# Side-chain recognition between a minibinder and MsrB

The target is peptide methionine sulfoxide reductase MsrB.

Target sequence: MAEKVHKTEQEWKEILSSEQFQVTRKKGTERAFTGKYLDHHEKGIYGCVCCGNDLFRSETKYESGTGWPSFYEPVAAENVHTEKDTGWFMTRIEVLCSRCDAHLGHVFPDGPKPTGLRYCINSVSLAFAKPEKTGK

Starting binder sequence: QFFKKMSREEMIKELKKAREMFKKLYEELAKKDDPEAKEEYNELMKMFEELLEEVEESPDLEEMYKKYNRLMHMMNNFMKRLKNQ

Predicted starting complex, target first:
Amino acid sequence: MAEKVHKTEQEWKEILSSEQFQVTRKKGTERAFTGKYLDHHEKGIYGCVCCGNDLFRSETKYESGTGWPSFYEPVAAENVHTEKDTGWFMTRIEVLCSRCDAHLGHVFPDGPKPTGLRYCINSVSLAFAKPEKTGK
Amino acid sequence: QFFKKMSREEMIKELKKAREMFKKLYEELAKKDDPEAKEEYNELMKMFEELLEEVEESPDLEEMYKKYNRLMHMMNNFMKRLKNQ
């Protein structure tokens, strides 16, 4: 299991950009169609911008037409966790980084096979890393 | 279980309720000097009216459910951004 990361809000504020802090620590959402990873198609791993935990593989990314990066599953079930998120117009299921509790986005049951799930994730919560060139 | 799919009739009912609530919220928000929020509201209302018309006719309920979830997600996000200002 990955060890939990604990920092105060002030400590996070000092290392994150204002937008990163507002999204990951204060549960904000980037505007649709504005995120840097929306049209991103490179092979690699999307990790948590706060703590570096691996979250999503490029192979599970797909075009949903929604305006946010969409994935049909995380790299592993234990790398994210979910919470109920009651809102004004609907109750959503929040997706968080299991290591540092960063807000990542929400998951919906309207995704493609094989999972039927759509992880609707803020680009601001992610940091992309290419695979190592030296191979395995 | 957190996920429940909706029938056409349920989607139409909830869309009509949400439309009235969203219209009333604009009256409160119109008092703010925030042209970006007003533009976003207009875009959301356009999407709303289009979806309500489409969901009544479309044979593809899975596609309607995807559009429904997207719109409600965007509306929740919009309200959350305004509340945090």
């Amino acid at each position: 299991m990955a060890e939990k990361v604990h920092k105060t809000e002030q400590e996070w504020k000092e290392i994150l950009s204002s937008e990163q802090f507002q999204v990951t620590r204060k549960k904000g959402t980037e505007r649709a169609f504005t995120g840097k990873y929306l049209d991103h198609h490179e092979k690699g791993i999307y990790g948590c911008v706060c703590c570096g935990n691996d979250l999503f593989r490029s192979e599970t990314k797909y075009e949903s037409g929604t305006g946010w990066p969409s994935f049909y599953e995380p790299v592993a079930a234990e790398n994210v966790h979910t919470e109920k998120d009651t809102g004004w117009f609907m109750t959503r299921i929040e997706v968080l980084c299991s290591r540092c509790d960063a807000h990542l986005g929400h998951v919906f049951p309207d995704g493609p096979k094989p999972t039927g799930l759509r992880y609707c994730i803020n680009s601001v919560s992610l940091a992309f890393a290419k695979p190592e060139k030296t191979g395995k | 279980q957190f996920f429940k799919k909706m029938s056409r009739e349920e989607m139409i009912k909830e869309l009509k309720k949400a439309r009235e609530m969203f219209k009333k919220l604009y009256e409160e928000l119109a008092k703010k000097d925030d042209p970006e929020a007003k533009e976003e509201y207009n875009e959301l209302m356009k999407m709303f009216e289009e979806l309500l018309e489409e969901v009544e006719e479309s044979p593809d309920l899975e596609e309607m459910y995807k559009k429904y979830n997207r719109l409600m997600h965007m509306m929740n996000n919009f309200m959350k951004r305004l509340k945090n200002q």

Every structure, outcome and statement about binding here comes from computational prediction rather than measurement.

## The binder's N-terminal loop and the target's W88–F89 loop

The first design makes three replacements in the binder: F to W at position 2, F to L at position 22 and R to E at position 70. It is inferior to the start by the score and is set aside. In the N-terminal loop, W2 spreads over target I93, V107, F108 and P109, while its neighbor F3 loses V107. On helix 1, L22 gives up the contact F22 makes with target F89. On helix 3, E70 still touches target T66 but cannot donate arginine's hydrogen bond to its backbone. Any of these losses could be responsible.

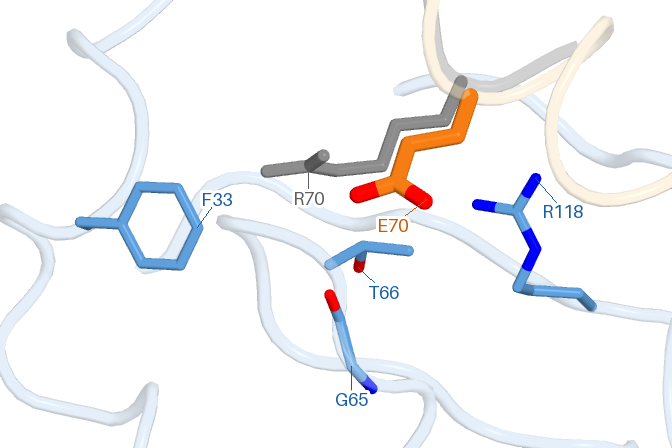
R to E at position 70 near target T66 and R118, with the old side chain gray, the new one orange and target residues blue. Each close-up shows one of several predicted models, with close polar atoms joined by dashes; some don't hold up in repeat predictions, and the text doesn't count them.

Again from the start, the next design combines F to Y at position 3, N to D at position 76 and R to W at position 81. By the score it is superior, and it becomes the best design so far. Y3 adds a hydrogen bond to target D110. On helix 3, D76 keeps the hydrogen bonds to the backbone of target W88, F89 and M90, where a carboxylate should suit the amide groups. W81 only grazes target T29, but it removes a positive charge near target R31. The three contributions cannot be separated.

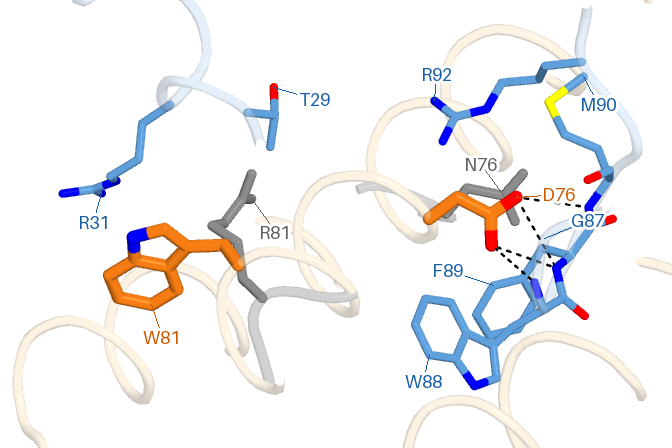
N to D at position 76 and R to W at position 81, with target T29, R31, G87 through M90 and R92.

On this new background, M to I at position 21 gives a design that is inferior by the score, so methionine stays. From helix 1, M21 reaches both W88 and F89 of the target, whereas the shorter, branched isoleucine reaches only F89. Losing the tryptophan contact may be the cost.

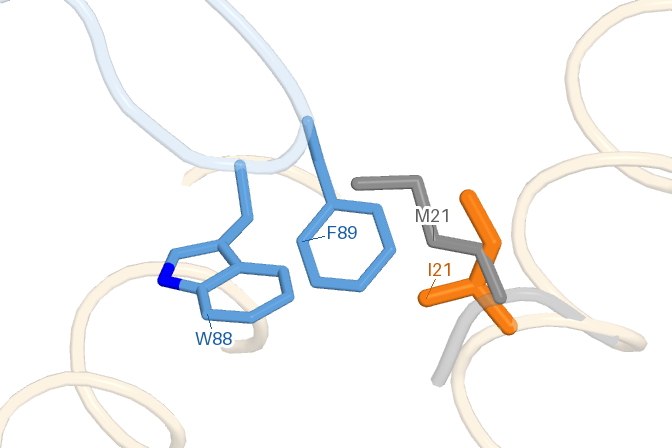
M to I at position 21 beside target W88 and F89.

Back in the binder's loop, F to V at position 2 proves superior by the score and is carried forward. F2 lies against target I93, F108 and P109, while V2 meets the strand residues K84, T91, R92 and I93. Binder Y3 also gains contacts with target M90 and R92 and a hydrogen bond to the I93 backbone. The smaller side chain appears to let the loop settle along the target's strand.

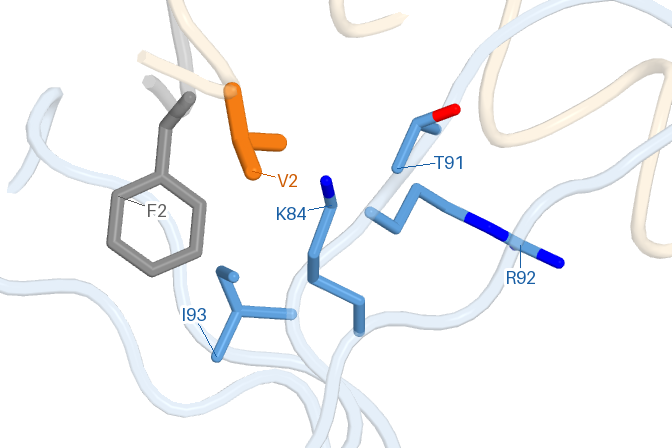
F to V at position 2 with target K84, T91, R92 and I93, the old binder overlaid on the new pose.

## Around target R92 and the neighboring aromatic residues

K to R at position 67, N to L at position 69 and N to E at position 77 arrive together on helix 3. The result is superior by the score, and all three enter the best design so far. N77 already hydrogen-bonds to target R92, but E77 forms a salt bridge with it and a hydrogen bond to T29 while staying against W68. L69 trades target M90 for P109, and R67 has no lasting contact. The new charge pair is a plausible source of the gain, though this design does not isolate it.

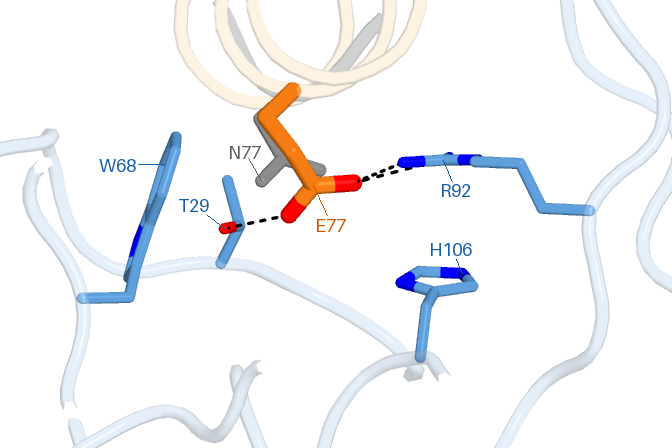
N to E at position 77 among target T29, W68, R92 and H106.

A design with H to T at position 73, D to E at position 76 and M to V at position 79 is inferior by the score and is dropped. Binder H73 nests among target W68, R92, H106, F108 and C120 and hydrogen-bonds to R92. The small threonine retains only F108. Since E76 preserves the backbone hydrogen bonds and V79 still meets target W88, the vacated histidine site is the likeliest cause, although binder A18 and M72 also lose target F89.

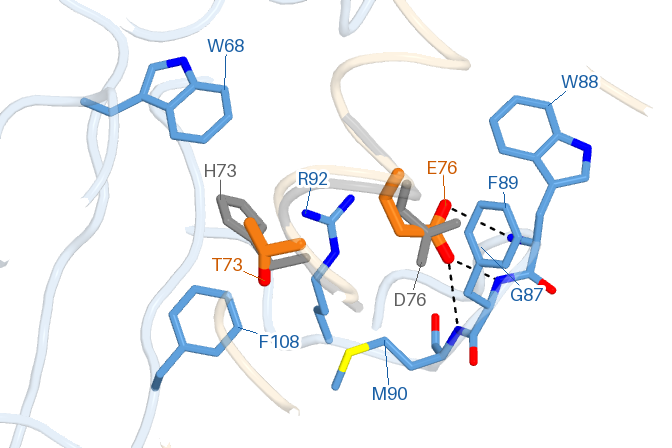
D to E at position 76 and H to T at position 73, with target W68, G87 through M90, R92 and F108.

M to I at position 21 now returns on the best design so far. This time the score is essentially level, and M21 is retained. Isoleucine again loses target W88, while binder M79 picks up F89. The contacts do not clearly explain why the same replacement costs less here.

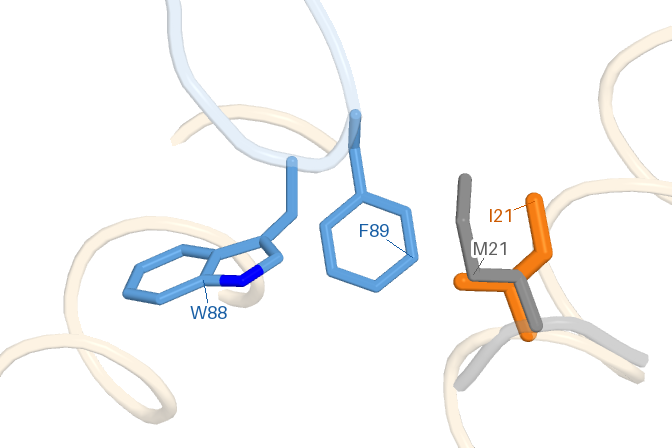
M to I at position 21, with the rings of target W88 and F89.

The next design carries H to M at position 73, D to V at position 76 and E to W at position 77. It is far inferior by the score and is discarded. M73 touches only target F108 and R118, and the V76 side chain cannot hydrogen-bond to the target's loop. W77 finds new contacts at target E30 and R31 but forfeits the salt bridge to R92. Added hydrophobic surface seems a poor substitute for this set of polar interactions.

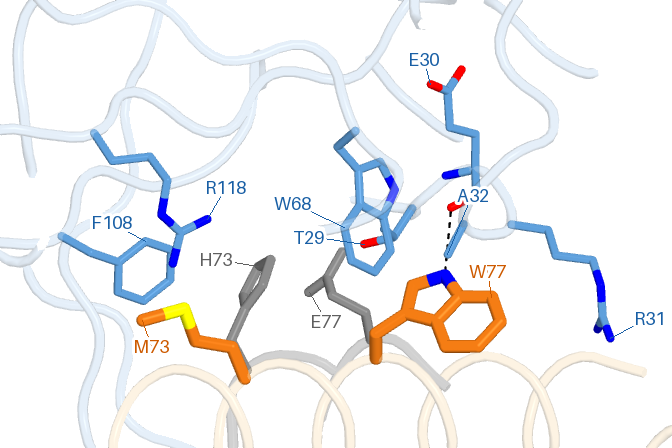
H to M at position 73 and E to W at position 77, with target T29 through A32, W68, F108 and R118.

Made alone, E to M at position 77 is inferior by the score, and glutamate stays. Methionine still lies against target T29 and W68, but it makes neither the hydrogen bond to T29 nor the salt bridge to R92. This suggests that the carboxylate contributes something that simply filling the space does not.

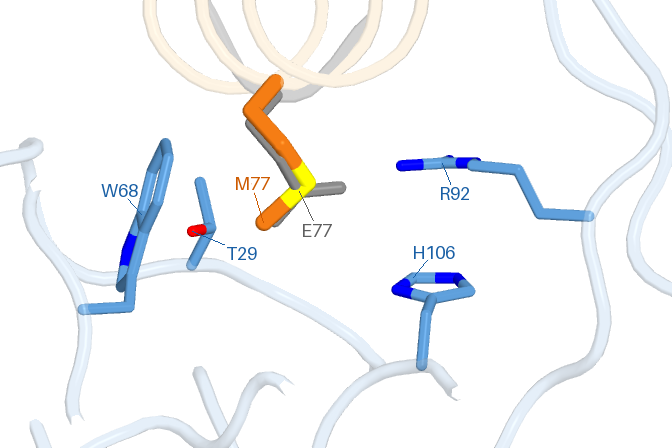
E to M at position 77 near target T29, W68, R92 and H106.

## The outer surface and the rim at target R31 and T66

With M to L at position 6, E to K at position 56 and E to V at position 57, the score is about unchanged, and none is kept. These sites, in the binder's loop and helix 2, make no stable contact with the target before or after, which may explain why even a charge reversal is tolerated.

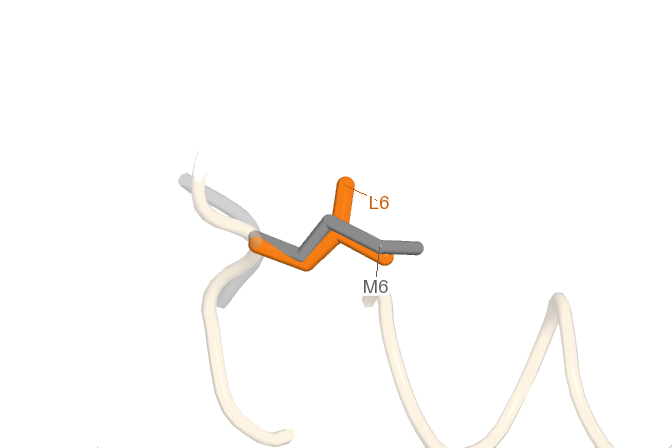
M to L at position 6, with no target residue near enough to draw.

Combining E to K at position 40, K to V at position 66 and R to Y at position 70 yields a design inferior by the score, which is not adopted. On helix 2, E40 forms a salt bridge with target R31, and lysine puts a like charge there instead. V66 and Y70 remain against target D110 and T66, respectively. Repulsion is a reasonable explanation, but binder Y3 also loses target V107, and binder H73 loses target H106.

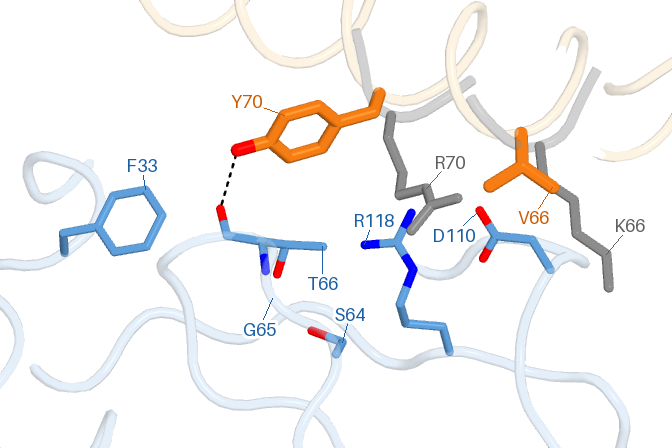
R to Y at position 70 and K to V at position 66, with target T66, D110 and R118.

M to L at position 6 appears again, with E to A at position 27 and P to E at position 35. The design is on a par with the best design so far, which stands. None of these residues, in the loop, helix 1 and helix 2 respectively, engages the target in either form. Target F89 loses binder M72 and gains M79, with no evident net effect.

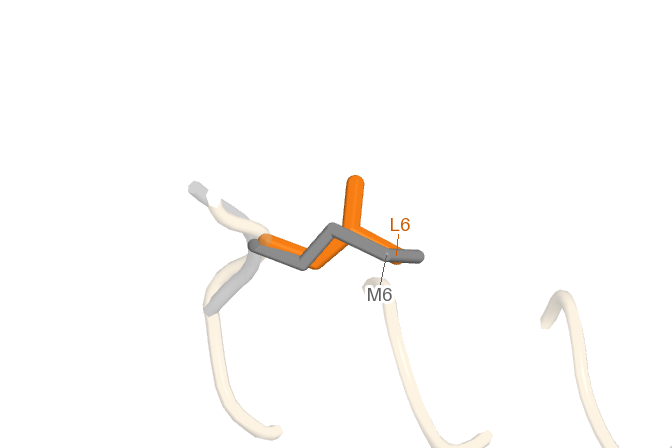
M to L at position 6, shown without target residues because none lies close by.

E to D at position 36 leaves the score about where it is, and E36 remains. Both acids on helix 2 form a salt bridge and a backbone hydrogen bond with target R31. The flexible arginine can presumably accommodate a partner that is one methylene shorter.

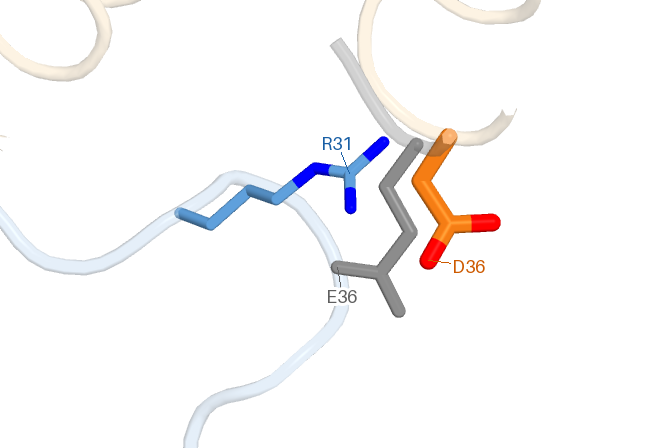
E to D at position 36 beside target R31.

## Contacts along helix 3 and its flanks

Three replacements on helix 3 follow: R to Q at position 70, M to L at position 75 and K to R at position 83. By the score the design is comparable, and it is not carried forward. Q70 stays against target T66 and adds a hydrogen bond to R118, while L75 and R83 keep target F89 and W88, respectively. The existing packing survives, and the extra hydrogen bond brings no visible benefit in this combination.

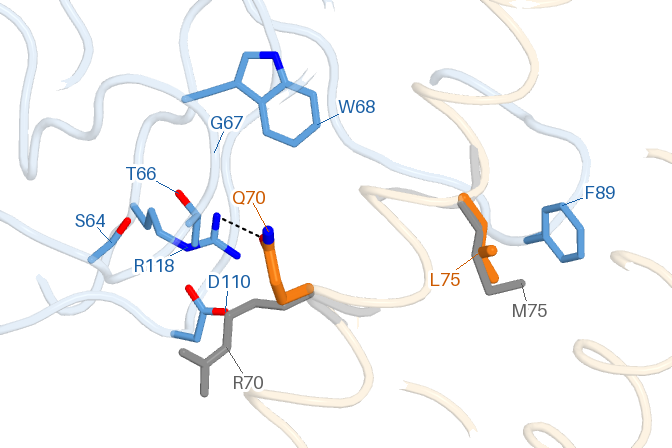
R to Q at position 70 and M to L at position 75, with target T66, W68, F89 and R118.

Another design joins Y to F at position 3, E to K at position 36 and E to D at position 40. It is neither superior nor inferior by the score, so nothing changes. Lacking the hydroxyl, F3 loses hydrogen bonds to the backbone of target I93 and V107 but keeps most of the ring's packing. K36 brings a positive charge near target R31, yet its backbone hydrogen bond persists and D40 maintains a salt bridge. An acid at position 40 may be enough for R31.

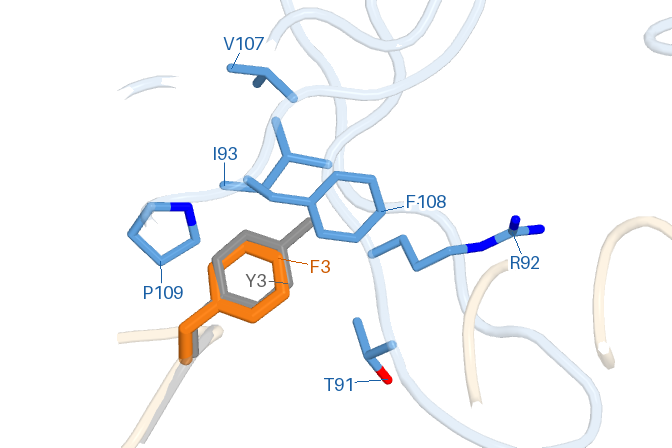
Y to F at position 3 against target R92, I93, V107, F108 and P109.

The score also holds roughly steady for A to I at position 18, M to I at position 72 and M to I at position 74, and these are not kept. On helix 1, I18 meets target F89 as alanine does. I72 preserves contact with target F89 and M90, and I74 keeps W68 and adds T66. These sites seem to accept more than one nonpolar shape.

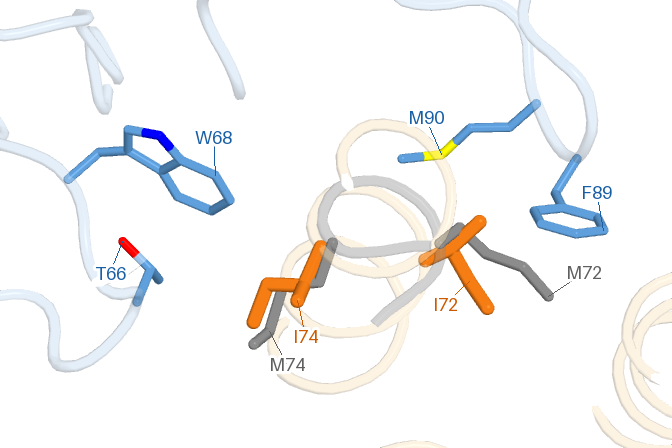
M to I at positions 72 and 74, with target T66, W68, F89 and M90.

F to A at position 22, E to R at position 77 and M to E at position 79 make a design that is far inferior by the score and is rejected. The prediction cannot place this binder reliably, so only the old contacts offer clues. Alanine removes a ring that meets target F89, arginine reverses the charge facing target R92, and glutamate puts a charge where methionine meets target W88. Each could contribute.

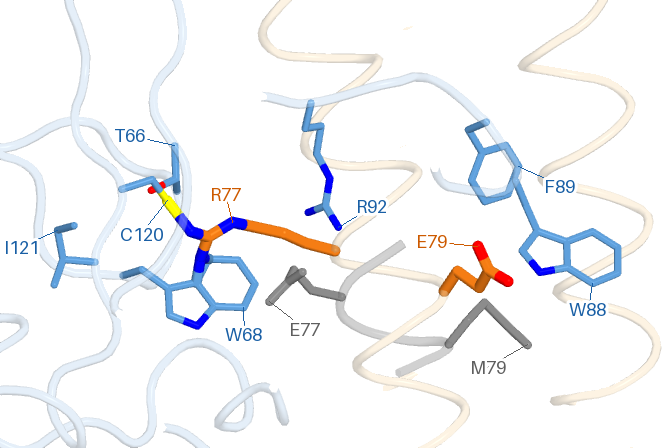
E to R at position 77 and M to E at position 79, with target W68, W88, F89 and R92.

## The interface as a whole

The best design overall carries V2, Y3, R67, L69, D76, E77 and W81. It is far superior to the start by the score, and its interface is predicted with confidence.

Final binder sequence: QVYKKMSREEMIKELKKAREMFKKLYEELAKKDDPEAKEEYNELMKMFEELLEEVEESPDLEEMYKRYLRLMHMMDEFMKWLKNQ

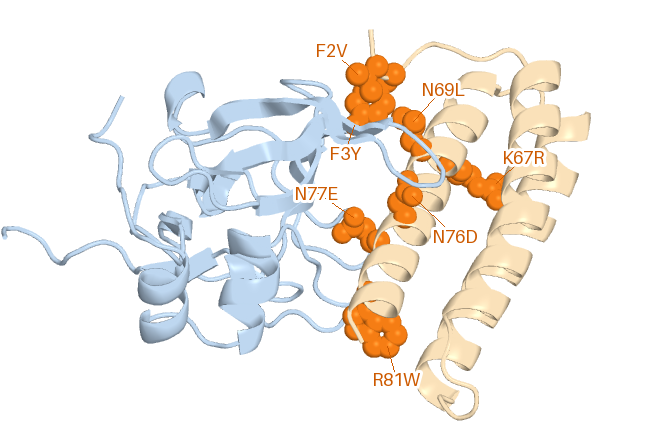
The final complex, with the target pale blue, the binder pale orange and side chains that differ from the start as orange spheres.

The predictions favor a polar center on binder helix 3. Histidine at position 73 fills the site formed by target W68, R92, H106, F108 and C120. Aspartate at 76 accepts hydrogen bonds from the backbone of target W88 through M90, and glutamate at 77 pairs with target R92. Of these, only position 77 is supported by a replacement made alone.

Around that center, they favor nonpolar side chains enclosing target W88 and F89, supplied by binder positions 18, 21, 22, 25, 72, 75 and 79. Positions 18, 72 and 75 tolerate other aliphatic residues, while M21 and F22 are the safer choices at their sites. At the edges, the preference is for valine over phenylalanine at position 2, with an aromatic ring at 3 and an acid at 40 facing target R31.

The designs predicted to fare poorly shrink the side chain at 22 or 73, strip the polar groups from the center, or put a positive charge at 40 or 77, mostly in combination with other changes. Designs that alter only residues away from the target show no predicted gain.